# Nanobody edits at the surface of a RelE/ParE family toxin

A phenylalanine on a β-strand, lying near a hydrophobic stretch of helix, marked the site studied on this type II toxin-antitoxin system RelE/ParE family toxin from Lautropia mirabilis. All structures and changes in binding described here were computed, and none was measured.

Target sequence: MKRKTLKVVYSQAAVESISDIVSYCRREFGVSVGRRVRAEFDAVRLLLAQFHYLCPTIERGSVYRKFITAGKNTIVYRFDPIGTEDRILIVAVFSAGTNIDYSDIID

Starting nanobody (VHH) sequence: QVQLVESGGGLVQPGGSLRLSCAASGITFSLSFLGWYRQAPGKQRELVARSNPGGSTYYADSVKGRFTISRDNDKSTVYLQMNSLKPEDTAVYYCNIISVDALLGRVTNSWGQGTQVTVSS

The two are predicted to dock like this:
């Protein structure tokens, strides 16, 4: 049987972070770079919908996993089991160069 | 469509080395999950090594310290350097690439044809 494609949901913080990163890249490096960065986030959503389990956990035993983009942005997410409507929750996105403290991740 | 070209298998003595290559086209390699699997006769296919987006790697315990996965995003090629080969490493090795076609909005999961590695004394 084919692997199920899961719904991907974003926290408010993740939505704002993605918007800020794309806008910054567009302003500082041009429209084509901003477009490429948005396309990267879109591609990650597609990958995580089906292959979420391949990314490493942020630490041993954690329910949170991370995906690092080509632009070195970090997407933190988890599998979120809700009965028959299991989903992937993207909880945070950190821009390149951020000193990430994963202890700050709260459900 | 993703196309995979595998090379580097063969017959080698115990303690020897081989380097497997898998070249791909038609994908964004830096966002791809790249893996090497192997299957010995009568056994299930097993993950040997994976290179994740962002650079993290995974190795099966049986190959840690002896095998190294690497990627060259400019050449769209994934490698498996296999050192200190043992008879137990004898298997068909398969390249696996999981990627996204952003134009079509879909994920692809592509496998190579397999290349035989034989370690015998």
């Amino acid at each position: 049987m084919k692997r199920k494609t899961l719904k991907v949901v974003y926290s408010q913080a993740a939505v704002e972070s993605i918007s800020d990163i794309v806008s910054y890249c567009r302003r500082e490096f041009g429209v084509s770079v901003g477009r490429r960065v948005r396309a990267e986030f879109d591609a990650v959503r597609l990958l995580l919908a089906q292959f979420h389990y391949l990314c490493p956990t942020i630490e041993r035993g954690s329910v949170y996993r991370k995906f690092i983009t080509a632009g070195k942005n970090t997407i933190v997410y988890r599998f979120d089991p809700i009965g028959t409507e299991d989903r992937i929750l993207i909880v945070a996105v950190f821009s390149a160069g951020t000193n990430i403290d994963y202890s700050d991740i709260i459900d | 469509q993703v196309q995979l070209v595998e090379s580097g298998g063969g017959l080698v003595q115990p303690g020897g080395s081989l380097r497997l290559s898998c070249a791909a086209s038609g994908i964004t390699f830096s966002l791809s999950f790249l893996g090497w699997y192997r299957q010995a006769p009568g056994k299930q296919r097993e993950l040997v090594a994976r290179s994740n987006p962002g650079g993290s790697t995974y190795y099966a315990d049986s190959v840690k310290g002896r095998f190294t996965i690497s990627r060259d995003n400019d050449k769209s090629t994934v490698y498996l350097q296999m050192n200190s080969l043992k008879p137990e490493d004898t298997a068909v090795y398969y390249c696996n690439i999981i990627s996204v076609d952003a134009l079509l909005g879909r994920v692809t999961n592509s496998w190579g044809q397999g290349t035989q590695v034989t370690v015998s004394s």

Residues were numbered sequentially along each chain, without an antibody numbering scheme. At the start, binder Leu31, Phe33 and Pro53 surrounded target Phe67, while CDR3 lay across the helix bearing target Leu46, Leu47 and Phe51. Each variant was made from, and compared with, the best design up to that point, called the baseline. All edits were in the binder.

## Contacts at target Phe51 and Phe67

Following I98L, the complex with the target was predicted to be far less stable. Ile98 in CDR3 had rested against target Phe51, but the leucine variant could not be placed reliably, so its contacts were unknown. The two side chains differ only in where they branch, which suggested that shape mattered here.

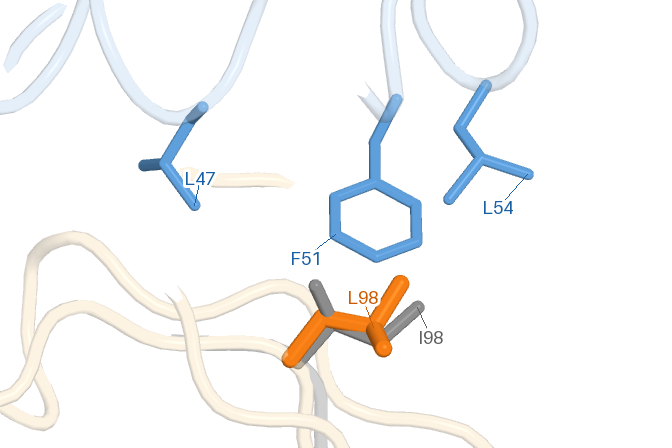
The I98L edit beside target Leu47, Phe51 and Leu54, with the old side chain in gray, the new one in orange and target residues in blue. In every panel, a dashed line is a polar contact in that particular model; the discussion ignores those that don't recur across predictions.

For the L31A variant, predicted binding deteriorated. Leu31 in CDR1 had reached target Glu40, Phe67 and Thr69, whereas alanine kept no consistent contact. A methyl group was probably too short to cover this patch, and a new contact between binder Ile98 and target Leu54 did not compensate.

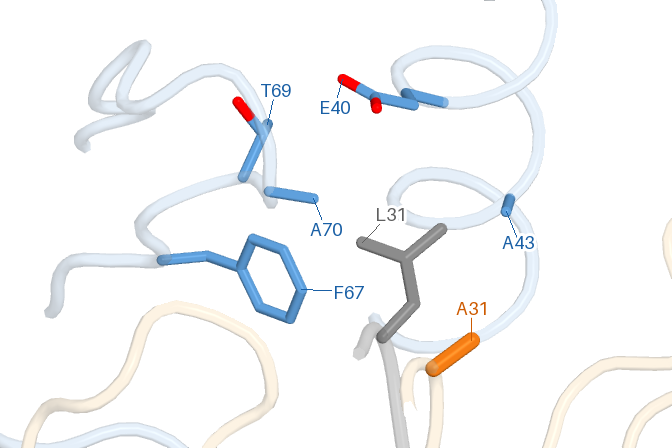
The L31A edit near target Glu40, Phe67 and Thr69.

With L31T, the modelled interface was much poorer than that of the baseline. No dependable arrangement of the complex emerged. Threonine is shorter and more polar than leucine and branches next to the backbone, so it may have been ill suited to reaching target Phe67.

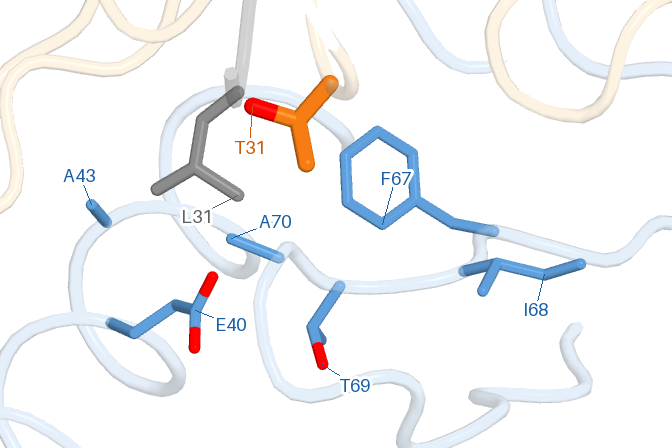
The L31T edit near target Glu40, Phe67 and Thr69.

## CDR3 beside target Leu46

Carrying L103E and G105D, the binder was predicted to interact more strongly with the target than the baseline did. CDR3 position 103 made no lasting contact as either residue, and Asp105 only grazed target Leu46, as glycine had. The contacts therefore did not explain the gain, although the added negative charge might have complemented nearby basic residues of the target. Neither edit could be credited alone, and both entered the baseline.

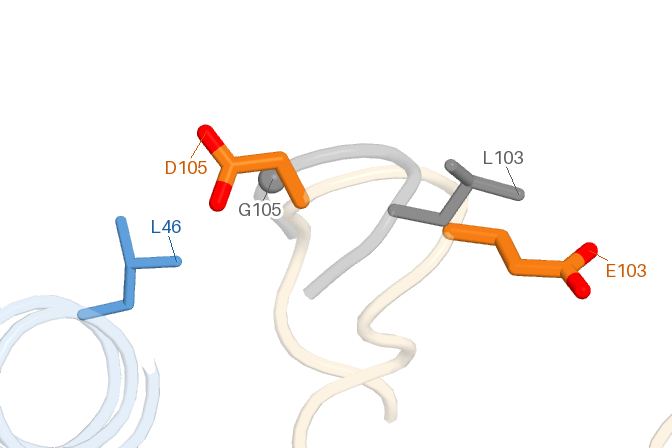
The L103E and G105D edits, with target Leu46.

Following S30F and V107H, the computed stability of the complex fell sharply, and the earlier baseline was kept. Ser30 in CDR1 had only brushed target Ala70, while Val107 in CDR3 had sat against target Leu46, Leu47 and Phe51. The variant's placement was too uncertain to assign contacts. A polar imidazole plausibly fitted that hydrophobic patch poorly, but the bulk added at position 30 could also have been responsible.

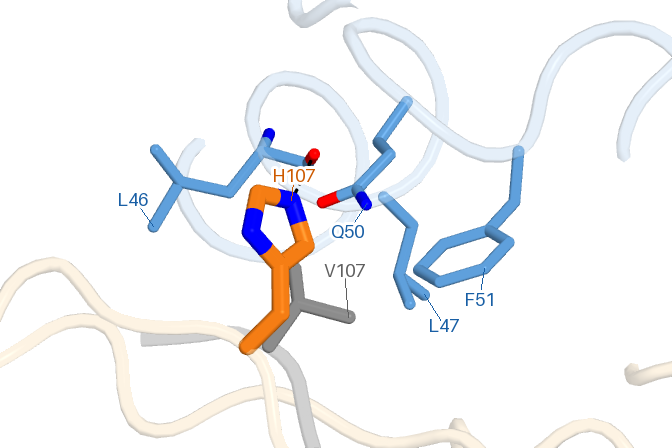
The V107H edit among target Leu46, Leu47, Gln50 and Phe51.

## The surface around target Leu54

For the F33L variant, binding was predicted to deteriorate greatly. In the baseline, the ring of Phe33 in CDR1 spanned target Leu47, Leu54, Cys55 and Phe67. Leucine retained only Leu54, and binder Leu31 also lost target Phe67. The broad aromatic ring apparently bridged helix and strand in a way that a smaller aliphatic group could not.

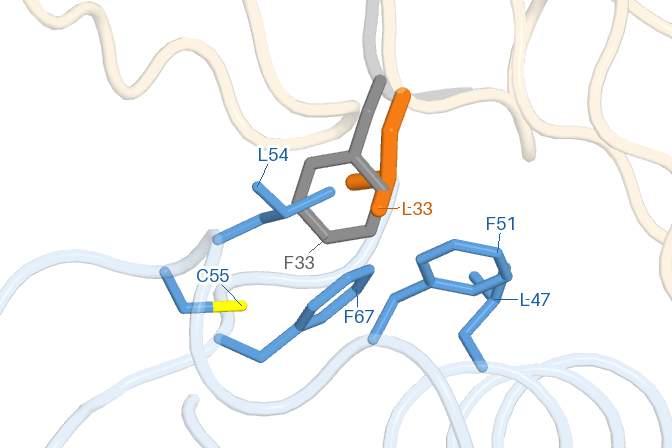
The F33L edit among target Leu47, Leu54, Cys55 and Phe67.

With N52V, the modelled interface was better than that of the baseline, and the edit was carried forward. Both asparagine and valine at this CDR2 position made only glancing contact with target Leu54 and Pro56, so no new contact accounted for the gain. Replacing a polar amide beside two nonpolar residues may have lowered the cost of excluding water.

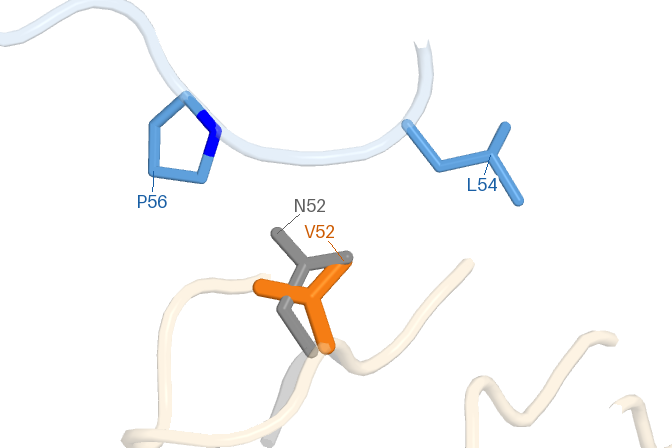
The N52V edit beside target Leu54 and Pro56.

Carrying F33I and R50P, the binder formed a far weaker predicted interaction and settled in a different position. Ile33 kept target Leu47 and Phe67 but lost Leu54 and Cys55. In CDR2, Pro50 scarcely reached target Leu54, against which Arg50 had lain. Binder Tyr58 gained that contact, while binder Leu31 lost target Glu40 and Phe67. The result was consistent with a need for the ring at position 33, although proline may also have distorted the binder's strand.

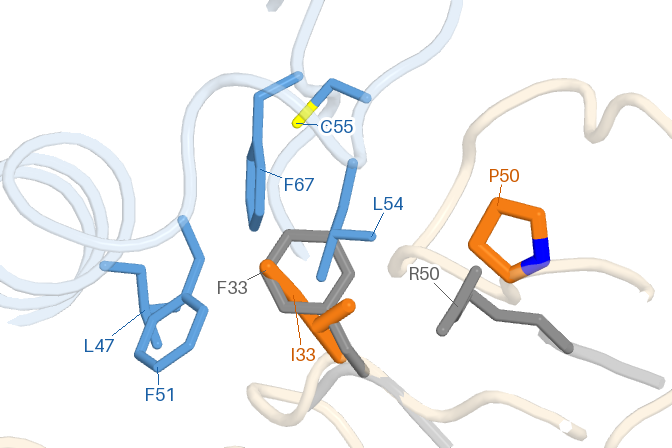
The F33I and R50P edits near target Leu47, Leu54, Cys55 and Phe67.

## CDR3 and CDR2 on the helix and strand

Following R106L and N109Y, both in CDR3, the complex was predicted to be less stable. Leu106 lost the faint contact that arginine had made with target Leu46, and Tyr109 met target Phe51 as asparagine already had. Binder Val100 also lost target Leu46. The more hydrophobic pair thus found no new partner and may have disturbed the loop's fit on the helix.

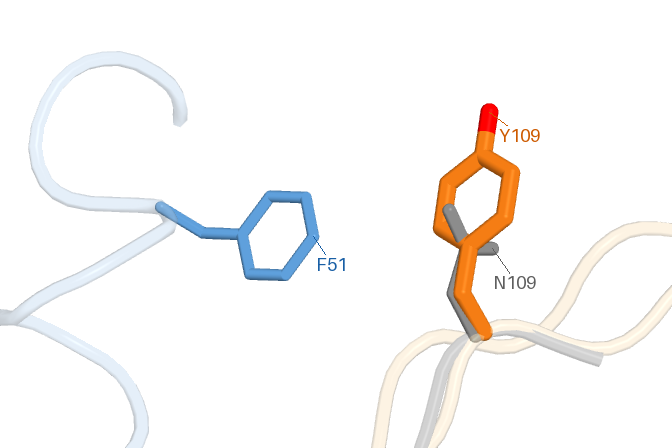
The N109Y edit beside target Phe51.

For the variant with V52F and P53I, predicted binding deteriorated severely. Phe52 lay more fully against target Leu54 and Pro56, and Ile53 added target Thr69 and Ala70 to the Phe67 contact made by proline. Binder Gly54 gained hydrogen bonds through its backbone to target Ile68 and Lys72, and binder Asp105 formed a salt bridge with target Arg45. However, binder Leu31 lost target Glu40 and Phe67. The enlarged CDR2 may have crowded out a contact worth more than all these additions.

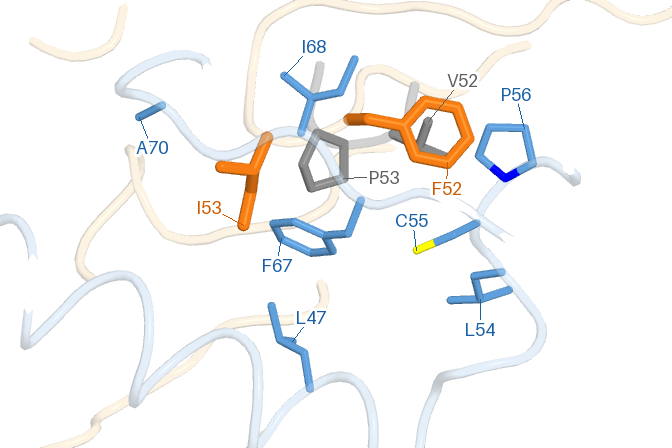
The V52F and P53I edits near target Leu54, Pro56, Phe67 and Ala70.

With R50S and G54D, the computed interface was much worse than that of the baseline. Ser50 no longer reached target Leu54, and binder Val100 lost target Leu46. Asp54 in CDR2 pressed against target Ile68, which glycine had only skimmed in this baseline. Either the loss of arginine's long aliphatic stem or the placement of a carboxylate against a nonpolar residue could have been costly.

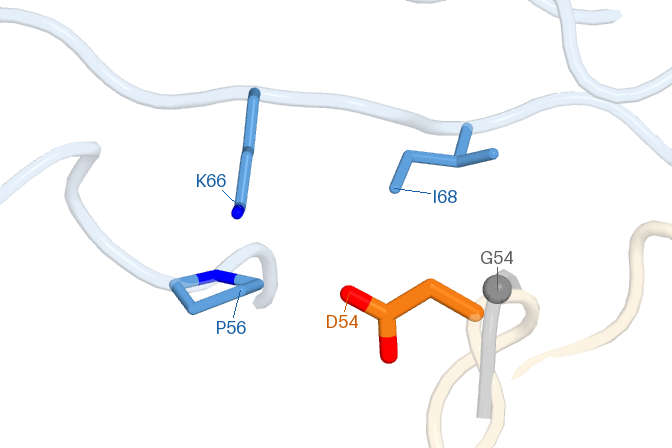
The G54D edit near target Pro56, Lys66 and Ile68.

## Target Phe51 and the Pro56 loop

Carrying I98M, the binder formed a predicted interaction that roughly matched that of the baseline, and the edit was not retained. Methionine kept target Phe51 and also reached Leu54. Binder Phe33 gained contact with target Phe51 while binder Asn109 lost it. The flexible, unbranched chain seemed to fit where leucine had not, redistributing contacts without a net benefit.

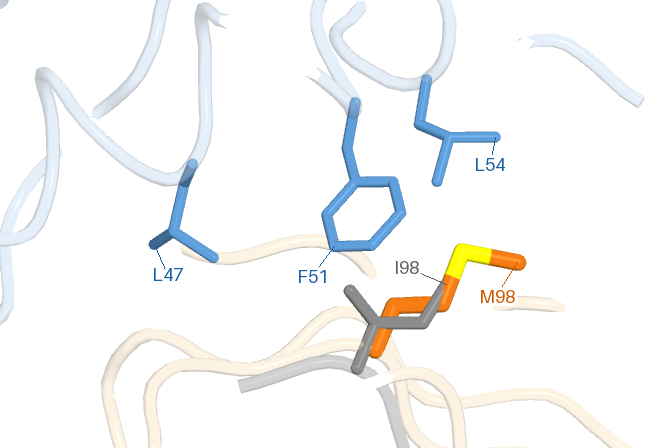
The I98M edit beside target Leu47, Phe51 and Leu54.

Following Y58N, the modelled complex was about equally stable, and the baseline stood. Tyr58 in CDR2 had lightly touched target Leu54, Cys55 and Pro56, and asparagine made no persistent contact. These marginal contacts probably contributed little, in contrast to those of the ring at binder position 33.

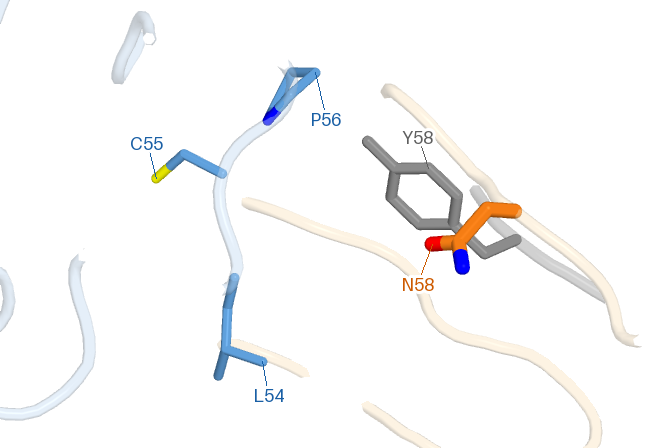
The Y58N edit near target Leu54, Cys55 and Pro56.

For the S56W variant, predicted binding remained essentially unchanged, so serine was kept. Ser56 in CDR2 had just reached target Pro56, whereas tryptophan lay against both Pro56 and Lys66. This edge of the site appeared to have room for a large ring but offered no evident reward for it.

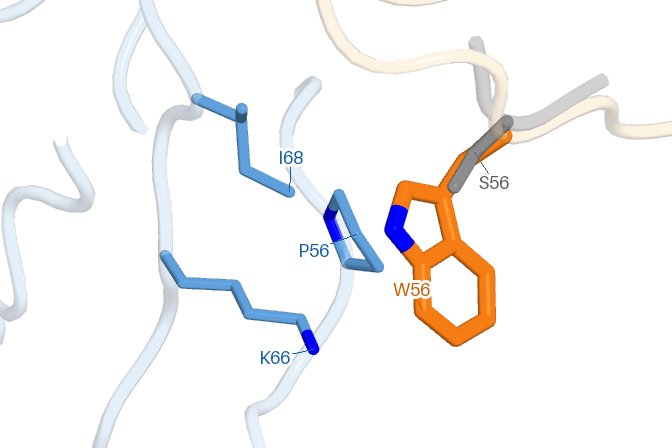
The S56W edit near target Pro56, Lys66 and Ile68.

With I98Y, the modelled interface was far poorer than that of the baseline. Like methionine, tyrosine contacted target Phe51 and Leu54 and cost binder Asn109 its contact with Phe51. Here, however, binder Val100 also lost target Leu46. The rigid ring may have pushed CDR3 off the helix. Together with the leucine result, this suggested a space that was selective for shape as well as size.

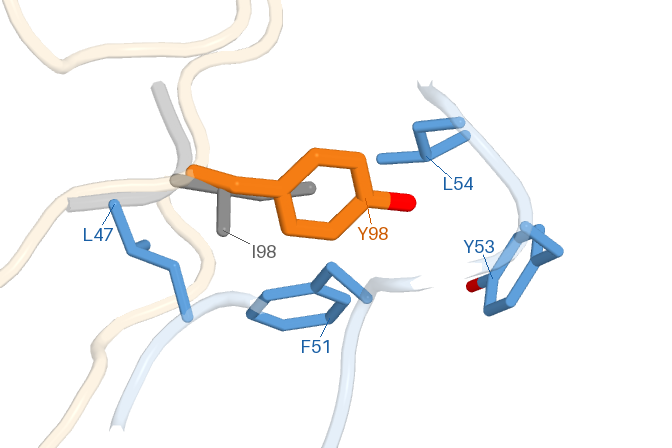
The I98Y edit among target Leu47, Phe51, Tyr53 and Leu54.

## CDR1 between target Glu40 and Ala70

Carrying L31M, the binder was predicted to interact more strongly than the baseline, and this variant became the new baseline. Methionine preserved leucine's contacts with target Glu40, Phe67 and Thr69 and extended to Ala70. Its longer, flexible, nonpolar chain probably covered the patch more completely, in keeping with the losses seen for shorter residues.

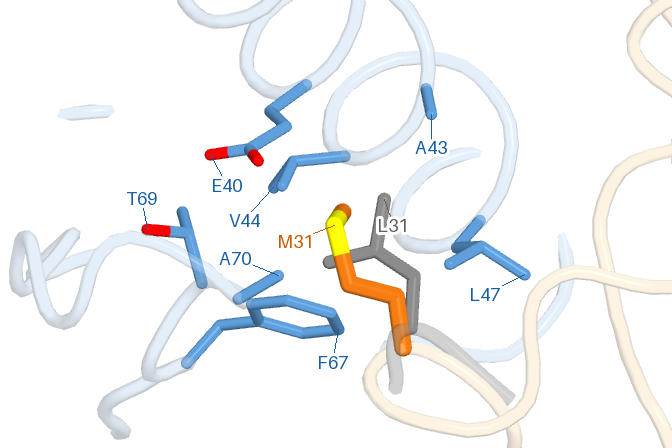
The L31M edit near target Glu40, Phe67, Thr69 and Ala70.

Following M31K and P53I, the complex was predicted to be much less stable, and the binder moved on the target. Lys31 held none of methionine's contacts, even with the acidic target Glu40. Ile53 left target Phe67 and only skirted Glu40, Ala43 and Ala70. Binder Phe33 traded target Leu54 and Cys55 for Ala43 and Val44. Binder Arg50 also lost target Leu54, whose backbone gained a hydrogen bond from binder Tyr37. Lysine's charge may have resisted burial, but the loss of the rigid proline could equally have contributed.

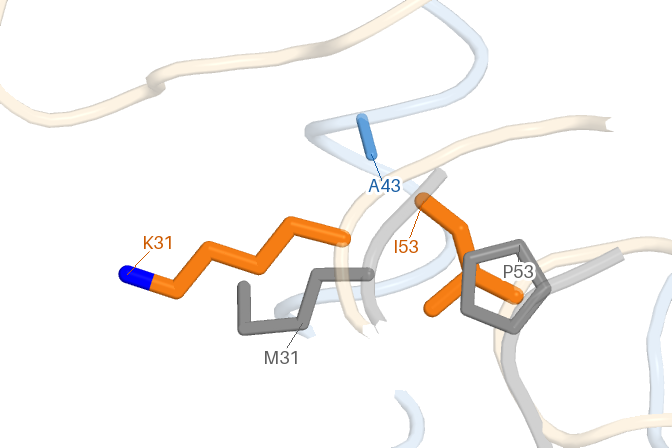
The M31K and P53I edits near target Ala43, with the old binder overlaid on the new binding position.

For the M31T variant, predicted binding deteriorated steeply. Threonine retained target Ala70 but lost Glu40, Phe67 and Thr69. As when it replaced leucine, this short, polar side chain seemed unable to span the patch.

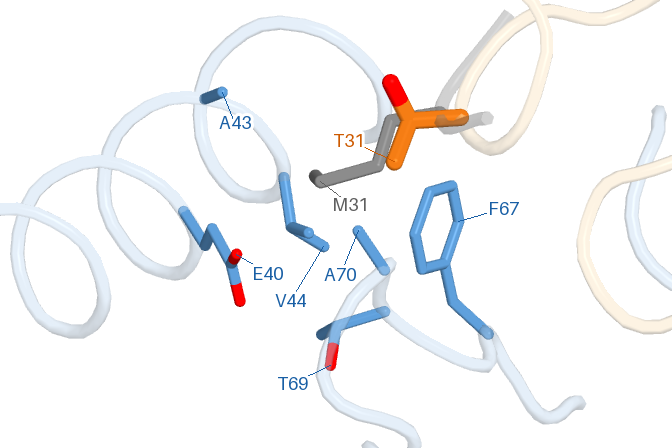
The M31T edit near target Glu40, Phe67, Thr69 and Ala70.

## The whole interface

The best design overall carried L31M, N52V, L103E and G105D. It was predicted to bind far better than the starting nanobody, and its interface was modelled with confidence.

Final sequence: QVQLVESGGGLVQPGGSLRLSCAASGITFSMSFLGWYRQAPGKQRELVARSVPGGSTYYADSVKGRFTISRDNDKSTVYLQMNSLKPEDTAVYYCNIISVDAELDRVTNSWGQGTQVTVSS

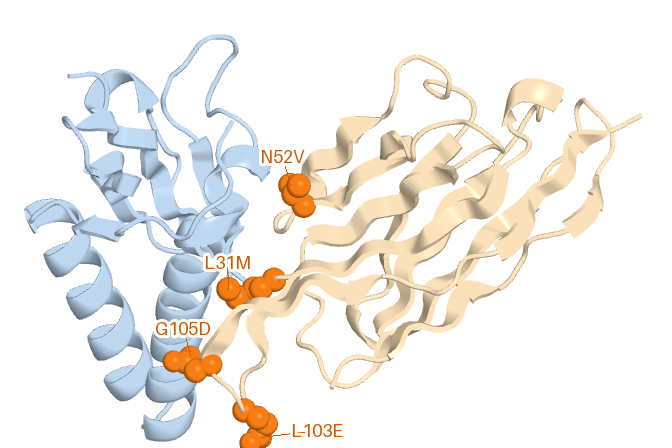
The whole final complex, with the target in pale blue, the binder in pale orange and the side chains that differ from the start as orange spheres.

The predictions favored a closely fitted, mainly hydrophobic interface. At binder position 31 they favored a long nonpolar side chain, methionine above leucine, covering target Glu40, Phe67, Thr69 and Ala70. At position 33 they favored phenylalanine, bridging target Leu47, Leu54, Cys55 and Phe67. Position 98 accepted isoleucine or methionine against target Phe51, and binder Val100 and Val107 covered the helix around target Leu46 and Leu47. Binder Arg50 on target Leu54 and binder Pro53 on target Phe67 appeared worth keeping, although they, like Val107, were changed only in paired edits.

At the margins, the predictions favored valine over asparagine at binder position 52 and the acidic pair at 103 and 105, while positions 56 and 58 tolerated the changes tried. They disfavored short residues at 31, leucine at 33, and leucine or tyrosine at 98. They also argued against adding bulk or contacts at the expense of the binder's hold on target Phe67 and Leu46.